User: The target is bacterial ribosome hibernation promoting factor: MRVTFTARHFKASEQLRQYAENEVKKLKKFFDGIVDCDVILTKQRANCTVEITINVHNSVLPVKETSDDFFKSIDLAVEKMERQLKKYKEKLRGHPRKKLSESIPIVKEEKEKIEQI
The starting antibody Fv, numbered sequentially along each chain, is: VH: EVQLVESGAEVVKPGASVKMSCKASGYDFTDFFMHWIKQTPGQGLEWIGAIYPDNDDTSYTQKFKVKATLTSDKSSSTAYMQLSSLTSEDSAVYFCARTHEESDYIIQYWGQGTSVTVSS VL: DIVMTQSPASLTVSLGQRATISCRASKSVRGLRTNYLHWYQQRPGQPPKLLIYLAKFLNSGVPARFNGSGSGTDFTLNIHPVEEEDAATYYCQHSISSPFTFGSGTKLEIK

Backbone model:
């Protein structure tokens, strides 16, 4: 799996880059058909935005998360992408759409902890 | 090249107020929280609170909500902390500190500290 | 408030050996996938200096002989090999929620 990392409007540390790459590489355990993964980090004042785009067999799966912490934004984006890969895998198996999802993990936002600053 | 230069040592009487400064340089002052931390030999390091200079939003430890007031001046890139109704327990070194560029939850750059001595 | 308990309060380590410092939080300091636990070094007469952030990442310019580990409530700072310049007080600190409390500190002496 090829991972492309781009930082916009700031100079990313080696630690942040490695964290992003390592976390997105874990997505292969949810779907081994991942070809490319593009990670774009954008800083706008206090906003730390992470965009992850995954190329799978003729499909593109995007996610975007924003917070006041790039590590938190990566965590949220990766969690959201895990859910999208699970749904994509279900489509490939021809699964009927009427089956109720029993549990898609609800990503718990850390905003309540952040606002205490 | 980030620098935080704090105001000089203060010797003050009980019941008075003191206002110390933290002048920032080498970055855009309004883009980062400024934190304040108290250090005493017996209690170590205590987080007082933080201010976001862009909008002057503040957060305090409950213990310091009445004791400390955080303000900032965008035009001079200077953060301030005022301590009121001073007692001997306020004698400490007070640090200003700025967050890491990648997270508001990581304190990275520290001033040299302002020593406050409350004596009768 | 989350109480940060460090142990030991002080230790003396021979030059070149390993120093191990523990930090325990009264509540988990783990977010979704990342631990909001940081380590600071303070030499006498100086401000604290960030060593390790998010439990395990070395801050810029920090030597690789410093290593952080742990998750949830239990964290460890290891220094190996210990050098003369490592004589200092070490503090852990969490930032999962306000207030961002510090541990009581561990004084490291080199013999």
């Amino acid at each position: 799996m090829r991972v492309t990392f781009t930082a916009r409007h700031f100079k990313a540390s080696e630690q942040l880059r490695q964290y992003a790459e390592n976390e997105v590489k874990k997505l292969k355990k949810f779907f081994d058909g991942i070809v490319d993964c593009d990670v774009i980090l954008t800083k706008q004042r206090a906003n730390c935005t992470v965009e992850i785009t995954i190329n799978v067999h003729n499909s593109v799966l995007p996610v975007k998360e924003t917070s006041d912490d790039f590590f938190k934004s990566i965590d949220l984006a990766v969690e959201k992408m895990e859910r999208q890969l699970k749904k994509y895998k279900e489509k490939l198996r021809g699964h009927p759409r009427k089956k109720l999802s029993e549990s898609i993990p609800i990503v718990k936002e850390e905003k309540e902890k952040i606002e205490q600053i | 090249e980030v620098q935080l230069v704090e105001s000089g040592a203060e010797v003050v009487k009980p019941g008075a107020s003191v206002k110390m400064s933290c002048k920032a340089s080498g970055y855009d002052f309004t883009d980062f929280f400024m934190h304040w931390i108290k250090q005493t030999p017996g209690q170590g390091l205590e987080w007082i609170g933080a201010i976001y200079p862009d909008n002057d939003d503040t957060s305090y430890t409950q213990k310091f909500k009445v004791k400390a007031t955080l303000t900032s001046d965008k035009s001079s890139s200077t953060a301030y902390m005022q301590l009121s109704s001073l007692t001997s327990e306020d004698s400490a070194v007070y640090f200003c500190a700025r967050t890491h560029e990648e997270s508001d939850y990581i304190i990275q750059y520290w001033g040299q500290g302002t020593s406050v001595t409350v004596s009768s | 408030d989350i109480v940060m308990t460090q142990s030991p309060a002080s230790l003396t380590v021979s030059l070149g050996q390993r120093a191990t410092i523990s930090c325990r939080a009264s509540k988990s300091v783990r977010g979704l996938r990342t631990n909001y636990l940081h380590w600071y070094q303070q030499r006498p007469g100086q401000p604290p200096k960030l060593l390790i952030y998010l439990a395990k990442f070395l801050n810029s310019g920090v030597p690789a002989r410093f290593n952080g580990s742990g998750s949830g409530t239990d964290f460890t700072l290891n220094i190996h090999p210990v050098e003369e310049e490592d004589a200092a007080t070490y503090y852990c600190q969490h930032s999962i929620s306000s207030p961002f409390t510090f541990g009581s500190g561990t004084k490291l002496e080199i013999k």

Model: All structures and binding effects here are computed estimates, not measurements.

User: What does leucine in place of VL Thr34 do?

Model: The predicted effect is positive, and this mutant becomes the reference. In CDR-L1, threonine hydrogen-bonds to the target's helical residues Tyr19 and Asp75. Leucine instead rests against target Tyr19 and Phe71, and covering these rings probably outweighs the lost bonds.

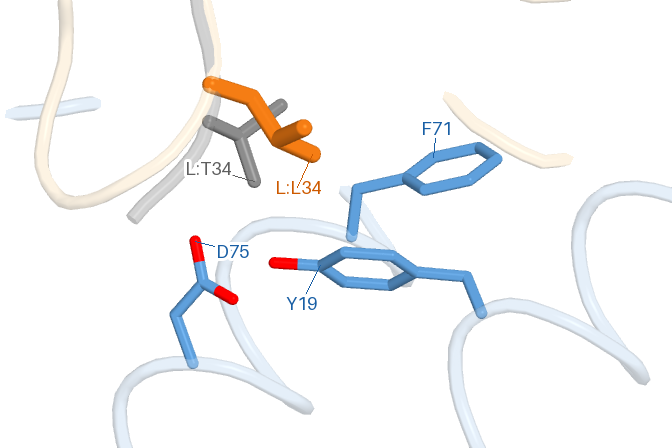
Leucine in place of VL Thr34, with the old side chain gray, the new one orange, and target Tyr19, Phe71 and Asp75 blue. Only one of the repeated predictions is pictured each time, with dashes for its possible hydrogen bonds; the discussion ignores those that don't recur across predictions.

User: What about valine in place of VL Gly31, with tryptophan in place of VL Tyr36?

Model: The pair is predicted to be very damaging, and no reliable complex emerges. In CDR-L1, Gly31 has no lasting target contact, while Tyr36 touches and hydrogen-bonds to target Asp69. Tryptophan is bulkier and lacks the hydroxyl, but either swap could be responsible.

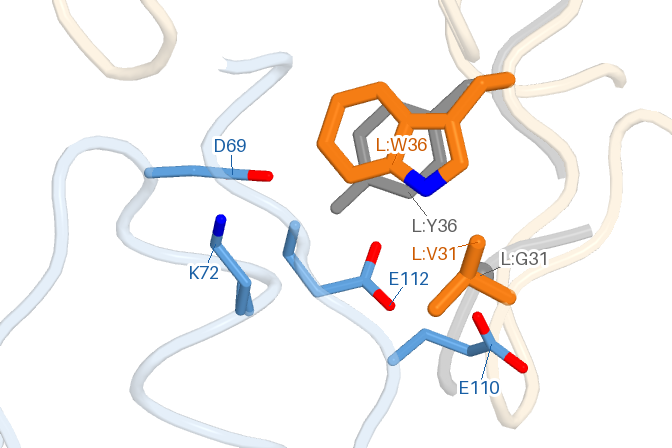
VL Val31 and Trp36 overlaid on the reference pose, with target Asp69, Lys72, Glu110 and Glu112.

User: And aspartate in place of VL Ser95?

Model: It ranks worse. This CDR-L3 position gains a backbone hydrogen bond to target Lys113, and VH gains contact with target Ala46. However, VH Tyr105 and VL Tyr36 lose hold of target Asp69, which may be the greater cost.

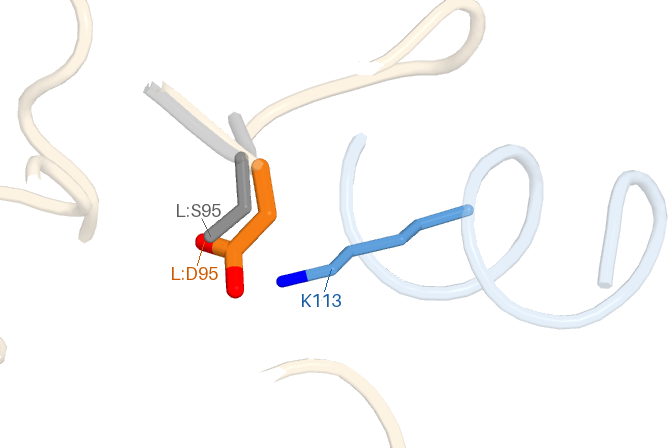
Aspartate in place of VL Ser95, with target Lys113.

User: How does tyrosine in place of VL Phe57 fare?

Model: The calculation disfavors it. In CDR-L2, phenylalanine lies against target Gln15, Tyr19 and Phe71, whereas tyrosine keeps only Gln15. The added hydroxyl seems to fit this largely aromatic patch poorly.

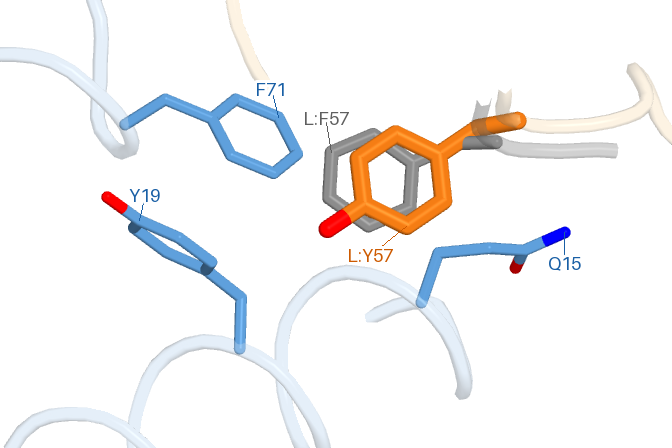
Tyrosine in place of VL Phe57, with target Gln15, Tyr19 and Phe71.

User: Glutamate in place of VL Ser97?

Model: This swap is expected to help and joins Leu34 in the reference. Neither residue at this CDR-L3 position touches the target consistently, so contacts do not explain the gain.

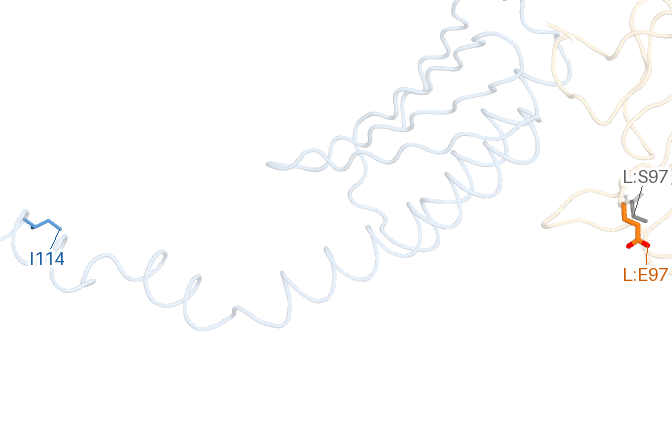
Glutamate in place of VL Ser97, with target Ile114.

User: What happens with aspartate in place of VH Tyr52 and isoleucine in place of VL Phe57?

Model: The mutant ranks far worse. Tyr52, in CDR-H2, leans on target Ala46 and hydrogen-bonds to its backbone; aspartate does neither. Isoleucine retains target Gln15 and Phe71 but misses Tyr19. Contact also weakens at target Arg45 and Phe10, and the blame cannot be divided between the swaps.

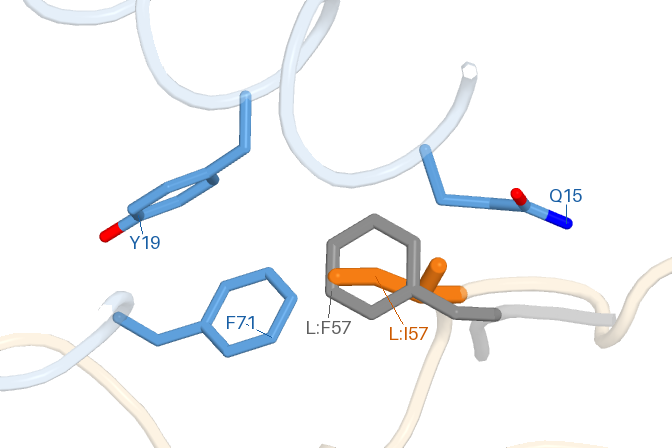
Isoleucine in place of VL Phe57, with target Gln15, Tyr19 and Phe71.

User: Leucine in place of VH Ile107?

Model: The predicted effect is negative. Neither side chain engages the target, but leucine may reshape CDR-H3. Despite gains elsewhere, VH Glu101 leaves target Phe10, and VH Tyr105 and VL Tyr36 loosen their grip on target Asp69.

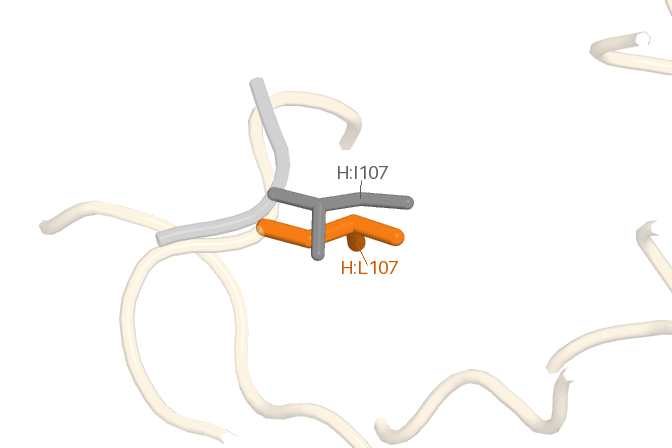
Leucine in place of VH Ile107, with no target residue close enough to show.

User: Glutamine in place of VL Asn59?

Model: It is predicted to be tolerated, ranking about level with the reference, which keeps asparagine. Neither amide makes lasting target contact from this CDR-L2 position.

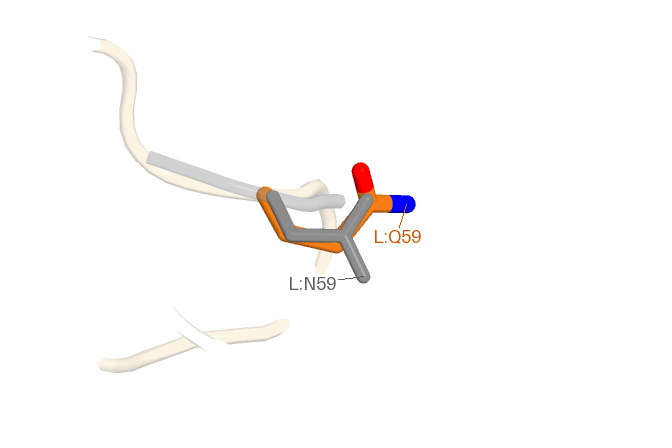
Glutamine in place of VL Asn59, with the old binder overlaid on the new pose and no target residue nearby.

User: What about histidine in place of VL Phe57?

Model: It is strongly disfavored by the calculation, which finds no dependable binding arrangement. A smaller, more polar ring is probably a poor substitute against target Gln15, Tyr19 and Phe71. Like tyrosine, it points to a preference for a nonpolar ring.

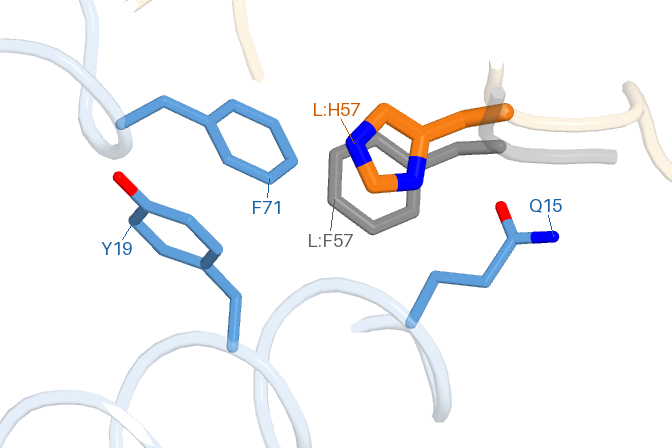
Histidine in place of VL Phe57, with target Gln15, Tyr19 and Phe71.

User: And valine in place of VH Glu102, with tryptophan in place of VL Leu34?

Model: Together they are expected to hurt badly, leaving the pose uncertain. Glu102, in CDR-H3, nestles against target Phe10, Ser13, Leu16 and Phe70, hydrogen-bonding to Ser13 and the Phe70 backbone. Valine lacks its reach and polar tip, while tryptophan may crowd target Tyr19 and Phe71. This mutant cannot separate those possibilities.

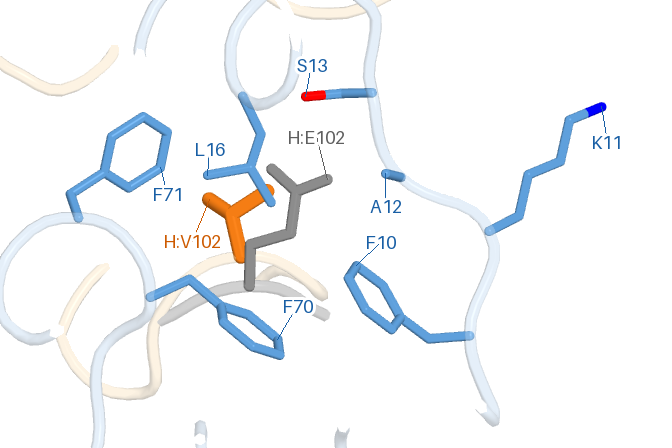
Valine in place of VH Glu102, overlaid on the reference pose, with target Phe10, Ser13, Leu16 and Phe70.

User: Phenylalanine in place of VL Tyr53?

Model: That ranks worse. This framework residue meets target Gln15 and Phe71 with either ring, and VL Arg33 even gains a salt bridge to target Glu79. The contacts leave the hydroxyl's apparent value unexplained.

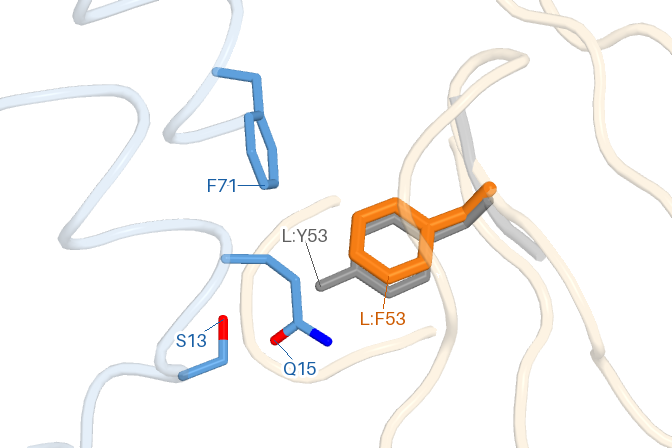
Phenylalanine in place of VL Tyr53, with target Ser13, Gln15 and Phe71.

User: Alanine in place of VH Glu102?

Model: The predicted effect is strongly negative, with no trustworthy pose. Alanine can neither offer a side-chain hydrogen bond to target Ser13 nor fill the space beside Phe10, Leu16 and Phe70. This lone swap suggests that glutamate anchors the interface, consistent with the valine mutant.

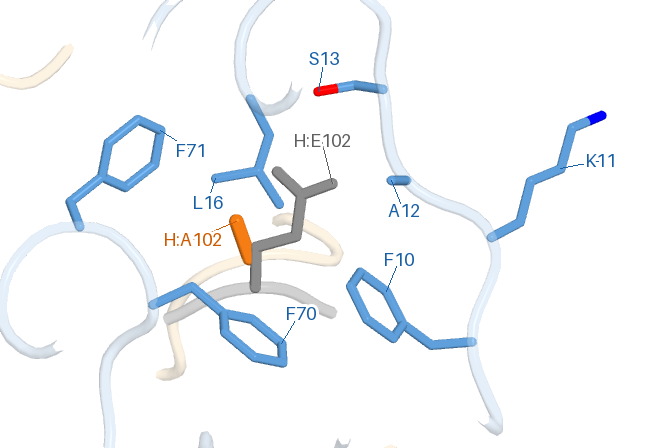
Alanine in place of VH Glu102, with target Phe10, Ser13, Leu16 and Phe70.

User: Glutamine in place of VH Tyr52, with asparagine in place of VL Arg33?

Model: The pair is predicted to be advantageous, and both enter the reference. Glutamine only grazes target Ala46, so tyrosine's hold there appears dispensable. In CDR-L1, Arg33 forms salt bridges with target Glu23 and Glu82 and contacts Asp75; asparagine instead hydrogen-bonds to Tyr19 and Glu23. A short amide may suit that helix face, though neither swap can be credited alone.

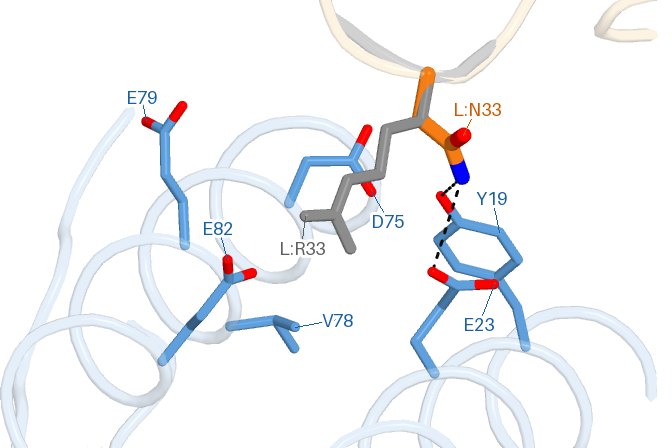
Asparagine in place of VL Arg33, with target Tyr19, Glu23, Asp75 and Glu82.

User: Valine in place of VL Gly31, with tryptophan in place of VL Phe100?

Model: The calculation disfavors this mutant, so the reference stands. Valine just brushes target Asp75, and neither ring at CDR-L3 position 100 engages the target. VL Asn33 and Leu34 gain contact with target Asp75, while Asn33 loses its bond to Tyr19. Replacing flexible glycine may shift CDR-L1, but tryptophan could also contribute.

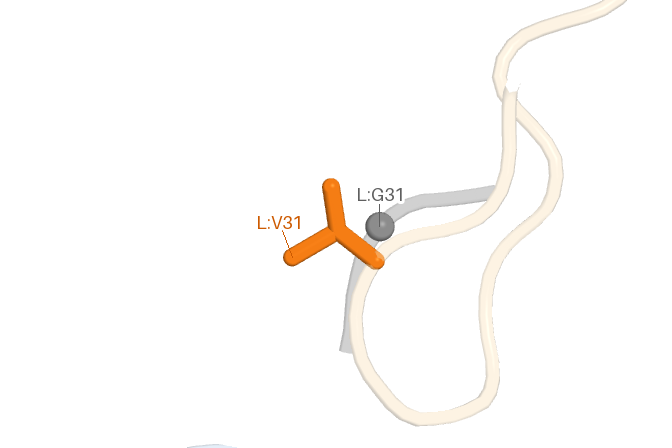
Valine in place of VL Gly31, with no target residue close enough to show.

User: Which design comes out best, and what does this target want?

Model: The best carries VH Gln52 and VL Asn33, Leu34 and Glu97, and ranks far above the start, with a confidently predicted interface: VH: EVQLVESGAEVVKPGASVKMSCKASGYDFTDFFMHWIKQTPGQGLEWIGAIQPDNDDTSYTQKFKVKATLTSDKSSSTAYMQLSSLTSEDSAVYFCARTHEESDYIIQYWGQGTSVTVSS VL: DIVMTQSPASLTVSLGQRATISCRASKSVRGLNLNYLHWYQQRPGQPPKLLIYLAKFLNSGVPARFNGSGSGTDFTLNIHPVEEEDAATYYCQHSIESPFTFGSGTKLEIK

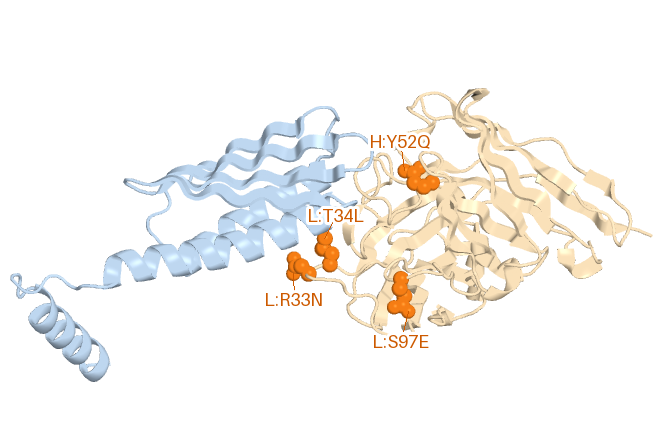
The final complex, with the target pale blue, the binder pale orange and the changed side chains as orange spheres.

The predictions favor a long, polar-tipped glutamate at VH 102, reaching target Ser13. Over target Tyr19 and Phe71, they favor nonpolar leucine at VL 34 and phenylalanine at VL 57, with tyrosine retained at VL 53. They also favor keeping VH Tyr105 and VL Tyr36 against the target's Asp68–Asp69 loop. VH Asp31 and Asp54 pair with target Arg45, though their importance is untested.

Amides at VH 52 and VL 33 are favored as a pair, and glutamate at VL 97 for unclear reasons. The calculations argue against shortening VH Glu102, putting polar rings at VL 57, and making swaps that indirectly loosen the hold on target Asp69.